# Mutating a nanobody against a CopG-like protein

The target is a CopG-like ribbon-helix-helix domain-containing protein from the bacterial candidate phyla. Its binding site is mostly helical, with a serine-rich loop alongside.

Target sequence: MPKNVTLQLPEELYEHLKQAAAALQQPVETVLVQVVQAGLPPAVEDLPPEQRDDFEIMARLSDCELWKIAHSSLSKAKQRQLSSLLNKNQLGNLTESEHRKLESLRQEVSLITLRKAHAYALLKWRNQRIPTLDELCQE

Starting nanobody: QVQLQESGGGLVQAGGSLRLSCAVSGITVSKAIVYWYRQAPGKQRELVAIILDNGGTLYADSAKGRFTISRDNTKNTVYLQMDNLKPEDTAVYYCNALYEEDQYWGQGTQVTVSS

Computed backbone of the complex, before any changes:
Amino acid sequence: MPKNVTLQLPEELYEHLKQAAAALQQPVETVLVQVVQAGLPPAVEDLPPEQRDDFEIMARLSDCELWKIAHSSLSKAKQRQLSSLLNKNQLGNLTESEHRKLESLRQEVSLITLRKAHAYALLKWRNQRIPTLDELCQE
Amino acid sequence: QVQLQESGGGLVQAGGSLRLSCAVSGITVSKAIVYWYRQAPGKQRELVAIILDNGGTLYADSAKGRFTISRDNTKNTVYLQMDNLKPEDTAVYYCNALYEEDQYWGQGTQVTVSS
Repeated sequence: MPKNVTLQLPEELYEHLKQAAAALQQPVETVLVQVVQAGLPPAVEDLPPEQRDDFEIMARLSDCELWKIAHSSLSKAKQRQLSSLLNKNQLGNLTESEHRKLESLRQEVSLITLRKAHAYALLKWRNQRIPTLDELCQE
Repeated sequence: QVQLQESGGGLVQAGGSLRLSCAVSGITVSKAIVYWYRQAPGKQRELVAIILDNGGTLYADSAKGRFTISRDNTKNTVYLQMDNLKPEDTAVYYCNALYEEDQYWGQGTQVTVSS
């Protein structure tokens, strides 16, 4: 359901919007909505329900915790196990228990990938850039 | 080697309680961010609770008011106290630790809540 909002814009900002709208041949109101959408944090509403709480909680984390998530990966031991199982799968040599383990590892990788991507997006949105560890985390 | 071992699962009646443990070896749990996830049949893993390295805690909406995550640094163990359990809490529960640049997962413990 659309909501109406009335606001006063600084004259310089309004003139920039008018120039952009004219260049795009769109109403000023349309360009304004596009700019607001681009400036908002990543939305979670498009995710499966199982993922939404994780991402909503992630939005409450400090930049330090987000940085740790963004720079994390599957452990090296699990990466080696995954590579071995993928090679066996290509050769057609997997047992039933190895198929189940491969599927579990694929789910772990998928979750890590999504969490990293979201943490990077949040860090970029909060800071206009990705901060370094030294800027965020103190021992 | 880093190991995370979940325990404390089992069969429990609706309204009952369980305490899950995630015993951690190979890393210092007080320097990790530790998550509890769960996975019900036919669903993807979903977050239940987080305990941060500074001790702060956060909960998914489904867990608020019923579940409590905690940490015992002397035993290098993270707990999930689950109270007022419901059949929809039935799942395999996994702990996950983010320590330095690596994430580690346990093998999971089954929780089954009967009506």

On the target, hydrophobic I57, L61, I69, L111 and I112 lie among acidic D53, D54, E65 and E108 and basic R60, K68 and R115. The loop runs from S72 to S75. The nanobody meets this surface with its framework and all three CDR loops. Numbering is sequential along each chain and follows no antibody scheme.

All structures and binding outcomes here are predictions, with no experimental measurements behind them. Each step mutates the baseline, the best design so far, and is compared with it.

## Step 1: I33W

In the starting design, CDR1 residue I33 rests against target E65. Once I33W is introduced, the nanobody becomes a weaker predicted binder. The variant cannot be placed reliably on the target, so its contacts are unknown, though the indole may be too bulky here. I33 stays.

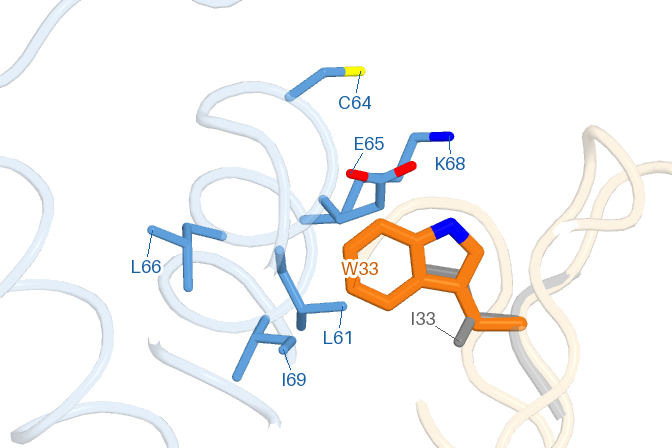
I33W overlaid on the earlier pose, with the old side chain gray, the new one orange and target residues, including E65, K68 and I69, blue. These views use one predicted model apiece and draw its polar contacts as dashes; the text goes by what most predictions agree on, which may be fewer bonds.

## Step 2: L58F

L58, in CDR2, contacts target I57. Modeling suggests that, upon L58F, the binder gains affinity. The phenylalanine keeps I57 and also reaches target R60 and L61, while binder D61 adds a backbone hydrogen bond to target D53. The broader ring probably covers this largely nonpolar patch more fully. L58F enters the baseline.

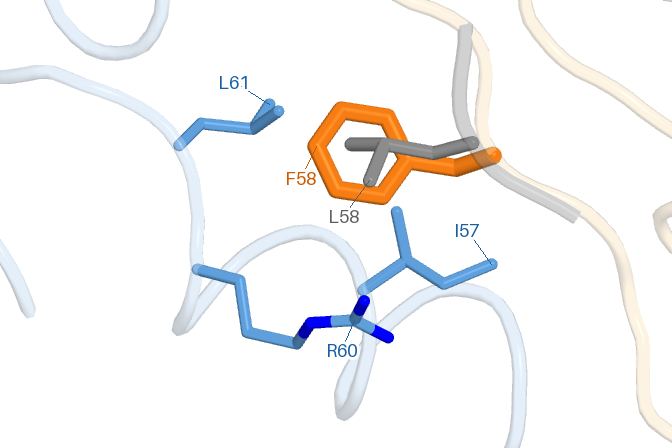
L58F beside target I57, R60 and L61.

## Step 3: E101K

The backbone of CDR3 residue E101 hydrogen-bonds to that of target S73. With E101K in place, predicted binding falls. No dependable binding geometry emerges. Lysine could make the same backbone bond, so that contact does not explain the loss; the charge reversal may be responsible. The baseline keeps E101.

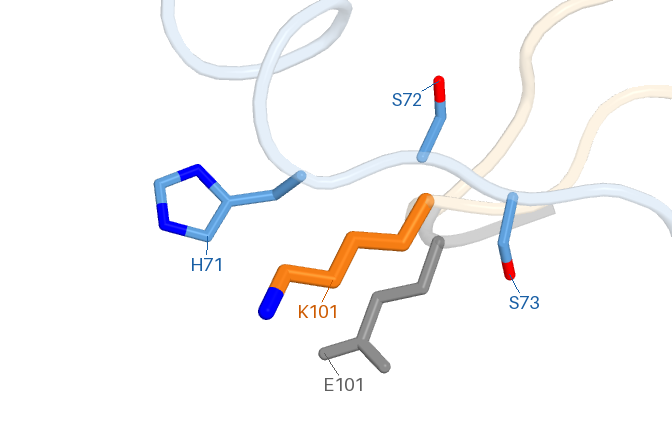
E101K overlaid on the earlier pose, near target H71, S72 and S73.

## Step 4: G56R and Q103E

G56, in CDR2, has no consistent target contact. Q103, in CDR3, hydrogen-bonds to target S72 and R115, touches I112 and pairs with the backbone of S73 and S75. For predicted binding, G56R with Q103E is beneficial.

R56 forms a salt bridge with target E65, and E103 forms one with target R115 while keeping the loop bonds. Binder N54 gains a hydrogen bond to E65, although binder I33 loses touch with it and binder R45 loses its salt bridge to target E108. Better charge pairing is the likely benefit, but neither mutation can take sole credit. Both are carried forward.

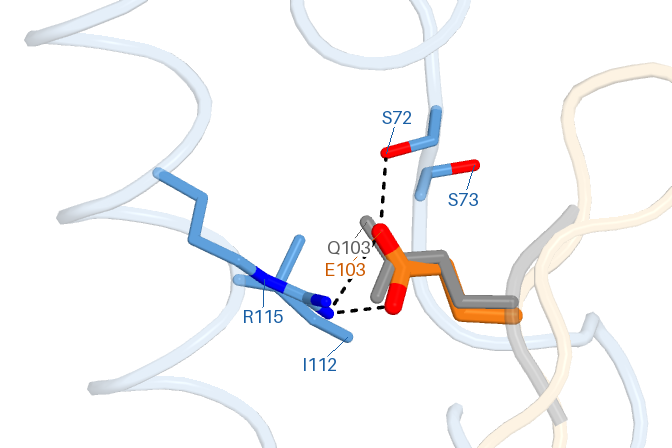
Q103E with target S72, S73, I112 and R115.

## Step 5: L52N

CDR2 residue L52 lies against target L61 and E65. Once L52N is introduced, the design is predicted to bind far more weakly. Asparagine hydrogen-bonds to E65 but gives up L61, and binder E103 loses its backbone bond to target S75. The new polar bond seems a poor substitute for nonpolar packing. L52 is retained.

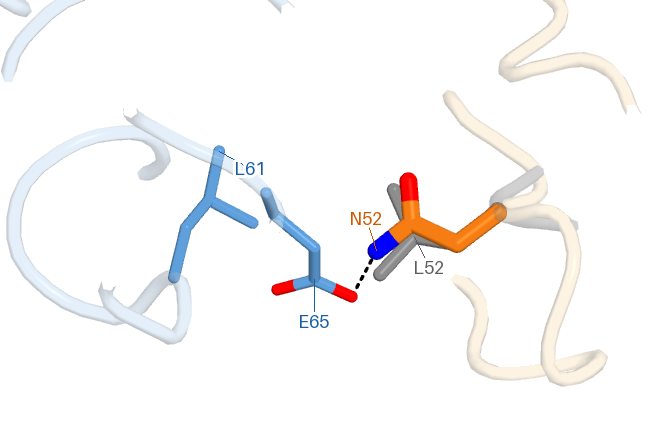
L52N next to target L61 and E65.

## Step 6: E101R and E103Q

In CDR3, E101 pairs with the backbone of target S73, while E103 holds both the target's loop and R115. Modeling suggests that, upon E101R and E103Q, the binder loses affinity.

R101 keeps its backbone bond and reaches target W67. Q103 lacks the R115 salt bridge and the backbone bond to target S75, and the bridge from binder R56 to target E65 also disappears. Lost charge pairs plausibly outweigh the added contact, though the two mutations cannot be separated here. Neither is kept.

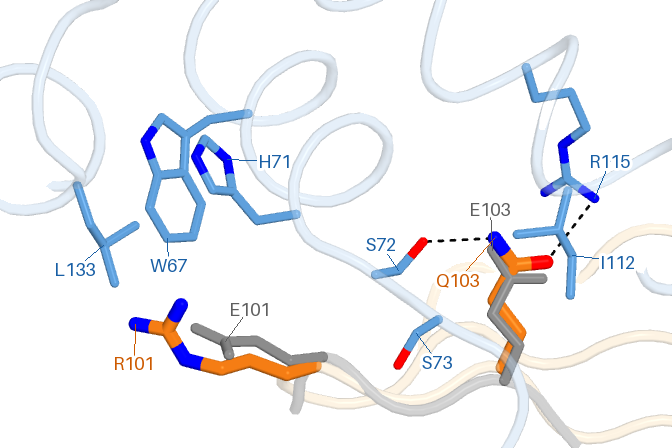
E101R and E103Q among target residues including W67, S72, S73 and R115.

## Step 7: Y35K and L52E

Y35, in CDR1, leans on target R115 and hydrogen-bonds to it; L52 contacts target L61 and E65. With Y35K and L52E in place, computed binding falls sharply. The model finds no trustworthy arrangement of the complex. Each mutation would put a like charge beside a former partner, lysine by R115 and glutamate by E65, so either or both could be at fault. The baseline is unchanged.

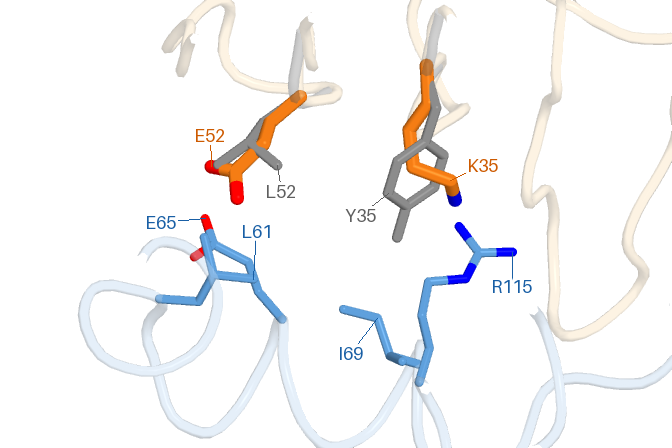
Y35K and L52E overlaid on the earlier pose, with target L61, E65, I69 and R115.

## Step 8: E103L

Binder E103 forms a salt bridge with target R115 and hydrogen bonds with the target's loop. For modeled binding, E103L is harmful. Leucine still touches target S72 and I112 and keeps the S73 backbone bond, but the salt bridge and the bonds to S72 and S75 go. Binder N96 also lets go of R115. Filling the space is apparently not enough at this position, and E103 stays.

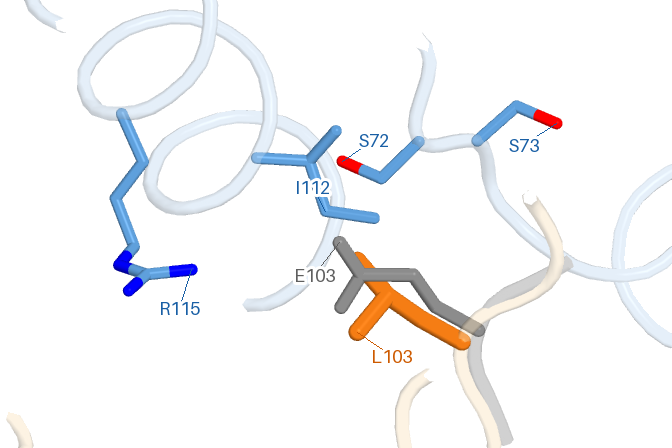
E103L beside target S72, S73, I112 and R115.

## Step 9: I33R and Y104L

In the current baseline, I33 has no persistent target contact, and CDR3 residue Y104 rests on target S75. Once I33R and Y104L are introduced, the nanobody is expected to be a much weaker binder. Its placement is too uncertain to show contacts or say which mutation matters more. Both are dropped.

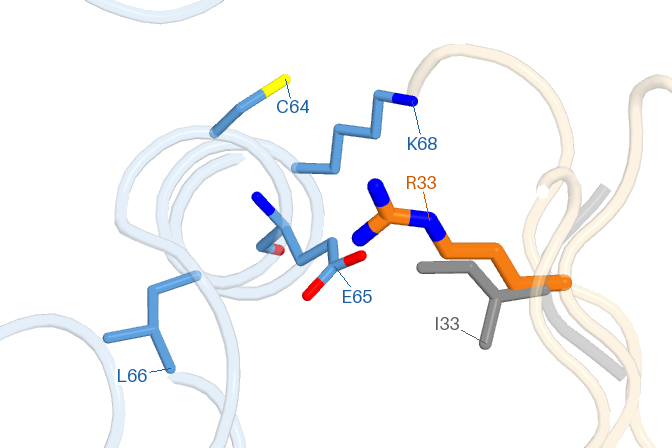
I33R overlaid on the earlier pose, near target C64, E65, L66 and K68.

## Step 10: Y104L

This step changes only Y104, the neighbor of target S75. Modeling suggests that Y104L costs the binder affinity. Leucine makes no lasting contact, and binder E103 loses its backbone bond to S75, so the ring may help seat CDR3 along the loop. The loss is smaller than in step 9, which suggests that I33R adds harm there. Y104 remains.

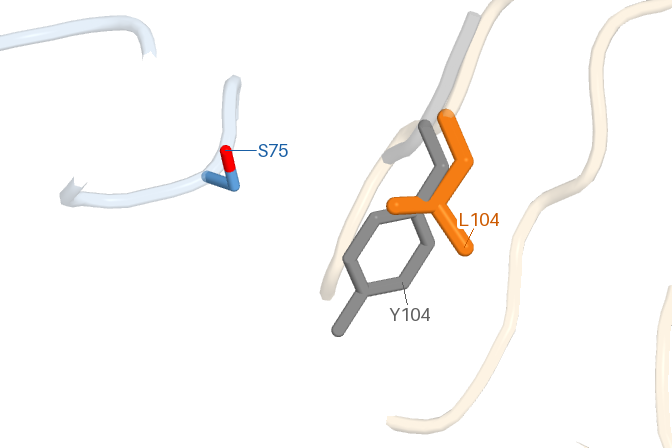
Y104L with target S75.

## Step 11: N96I

N96, in CDR3, hydrogen-bonds to target R115. With N96I in place, predicted binding drops. The isoleucine side chain cannot accept that bond and finds no regular partner. Binder Y35 also loses its hydrogen bond to R115, although binder Y37 gains one. A small polar residue seems to suit the surroundings of this arginine better, and the baseline keeps N96.

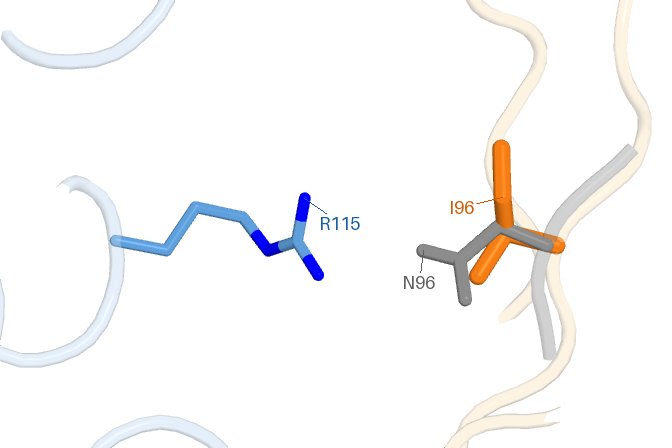
N96I near target R115.

## Step 12: I50F and F58L

Both positions lie in CDR2, where I50 touches target I57 and F58 spans target I57, R60 and L61. For computed binding, I50F with F58L is detrimental. Both new side chains reach I57 and L61, but neither reaches R60. Binder L52 loses L61, and binder Y37 loses its hydrogen bond to target D54. A ring at position 50 apparently cannot stand in for one at 58. The pair is discarded.

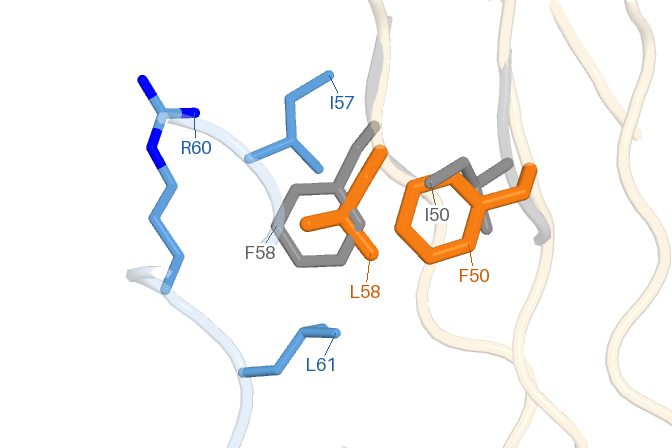
I50F and F58L with target I57, R60 and L61.

## Step 13: Y35A

Binder Y35 offers target R115 both packing and a hydrogen bond. Once Y35A is introduced, the design becomes a far weaker predicted binder. No reliable complex is available to inspect, but removing the ring probably leaves a gap beside the arginine. The mutation is not kept.

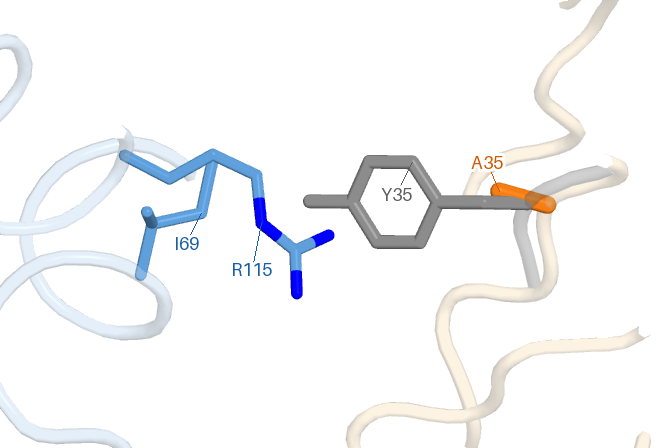
Y35A overlaid on the earlier pose, beside target I69 and R115.

## Step 14: Y35W

The same tyrosine, bonded to target R115, now becomes tryptophan. Modeling suggests that, upon Y35W, the binder gains affinity for the target. W35 gives up the hydrogen bond but stays against R115 and extends to target I69. Aromatic surface therefore seems to matter more here than the hydroxyl, consistent with the way flat rings often sit against arginine. Y35W joins the baseline.

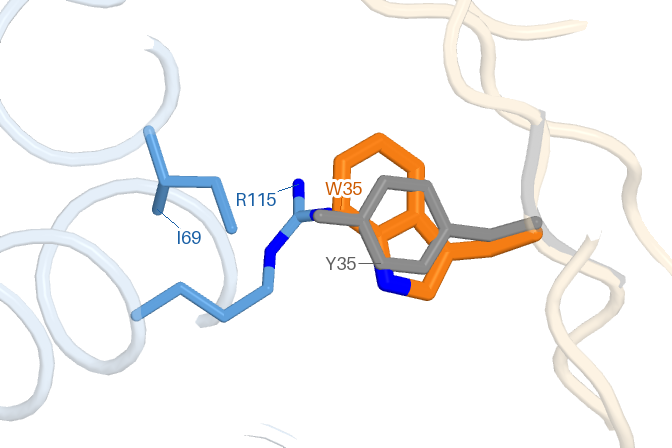
Y35W with target I69 and R115.

## Step 15: N54S

CDR2 residue N54 hydrogen-bonds to target E65. With N54S in place, predicted binding stays about level. The shorter serine only grazes E65. The bond appears dispensable, perhaps because binder R56 already engages that glutamate. With no clear gain, the baseline keeps N54.

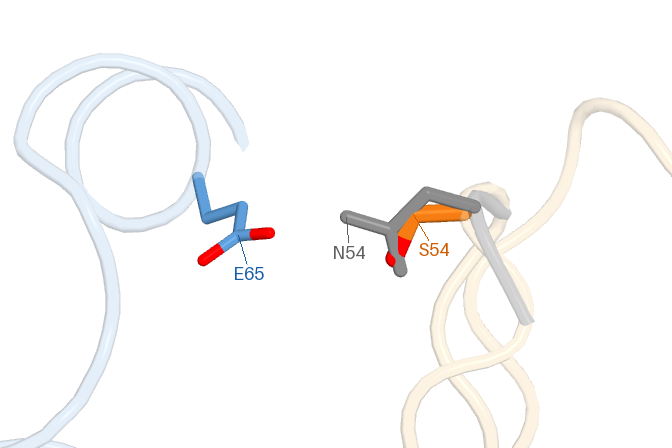
N54S near target E65.

## Step 16: F58G

Binder F58 covers target I57, R60 and L61. For predicted binding, F58G is harmful. Glycine makes only a glancing contact with I57, and a new contact between binder L47 and that residue does not appear to compensate. Together with step 2, this suggests that the patch rewards broad nonpolar coverage. F58 stays.

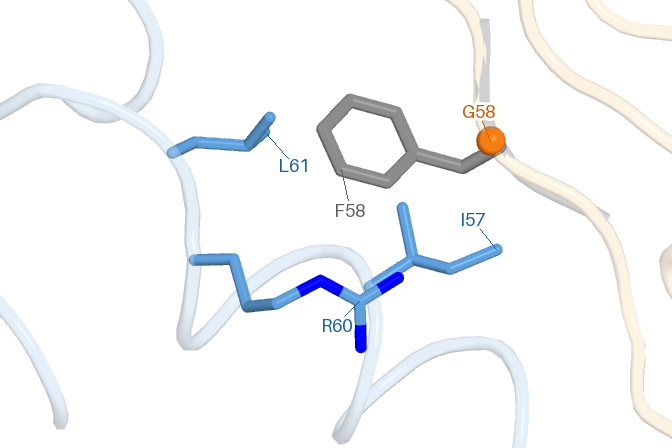
F58G beside target I57, R60 and L61.

## Step 17: Y59I and D102E

Y59, in CDR2, just brushes target I57, and D102, in CDR3, lightly touches target S73 and S75. Once Y59I and D102E are introduced, the nanobody is predicted to bind far more weakly.

Neither new residue holds a contact, and the binder shifts on the target. W35 loses target R115, while framework R45 and L47 lose target L111 and D53, respectively. One or both original residues may support the binder's shape, since their direct contacts do not explain so large a loss. Neither mutation is kept.

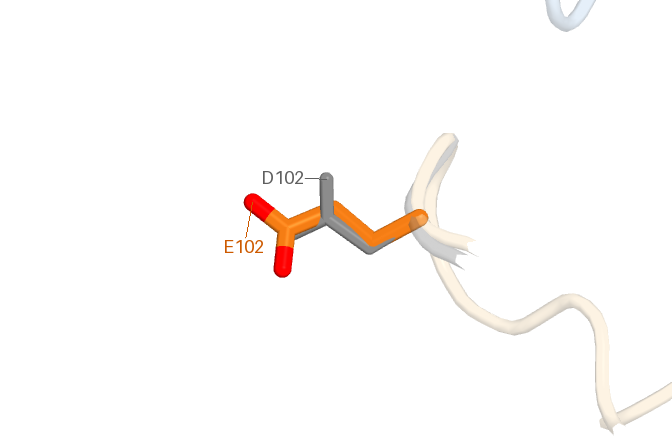
D102E with the old binder overlaid on the new pose and no target residue close enough to draw.

## The resulting design

The best design is the baseline from step 14, carrying Y35W, G56R, L58F and Q103E. Its predicted binding is far better than that of the start, and its interface is modeled with moderate confidence.

Final sequence: QVQLQESGGGLVQAGGSLRLSCAVSGITVSKAIVWWYRQAPGKQRELVAIILDNGRTFYADSAKGRFTISRDNTKNTVYLQMDNLKPEDTAVYYCNALYEEDEYWGQGTQVTVSS

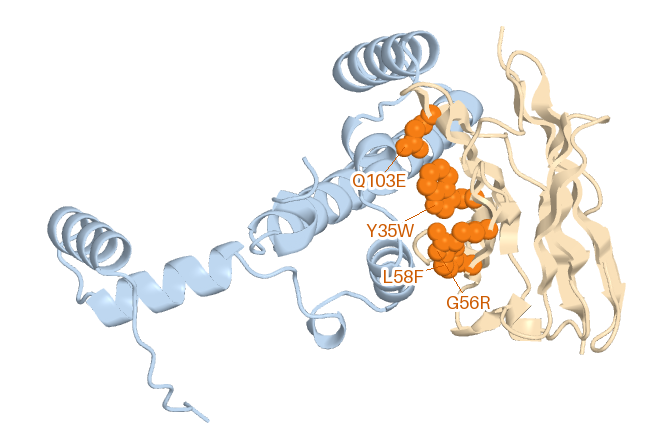
The final complex, with the target pale blue, the binder pale orange and side chains that differ from the start as orange spheres.

## What this target wants from a binder

Around target R115, the predictions favor a large aromatic residue at binder position 35, with tryptophan ahead of tyrosine, a small hydrogen-bonding residue at 96 and glutamate at 103. They also favor CDR3 backbone pairing with the target's serine-rich loop, with Y104 against target S75.

Over target I57 and L61, they favor nonpolar coverage from F58 and L52. Binder R56 complements target E65, although its benefit is seen only together with Q103E, and binder position 54 accepts asparagine or serine. Framework Y37, R45, L47 and W105 and CDR3 residue L98 also line the interface, but their preferences are untested.

The predictions disfavor stripping the rings from binder positions 35, 58 or 104, making 52 polar, or putting aliphatic residues at 96 or 103. They also weigh against tryptophan or arginine at 33, lysine at 101 and the Y59I and D102E pair, so even residues with little side-chain contact are not necessarily free to change.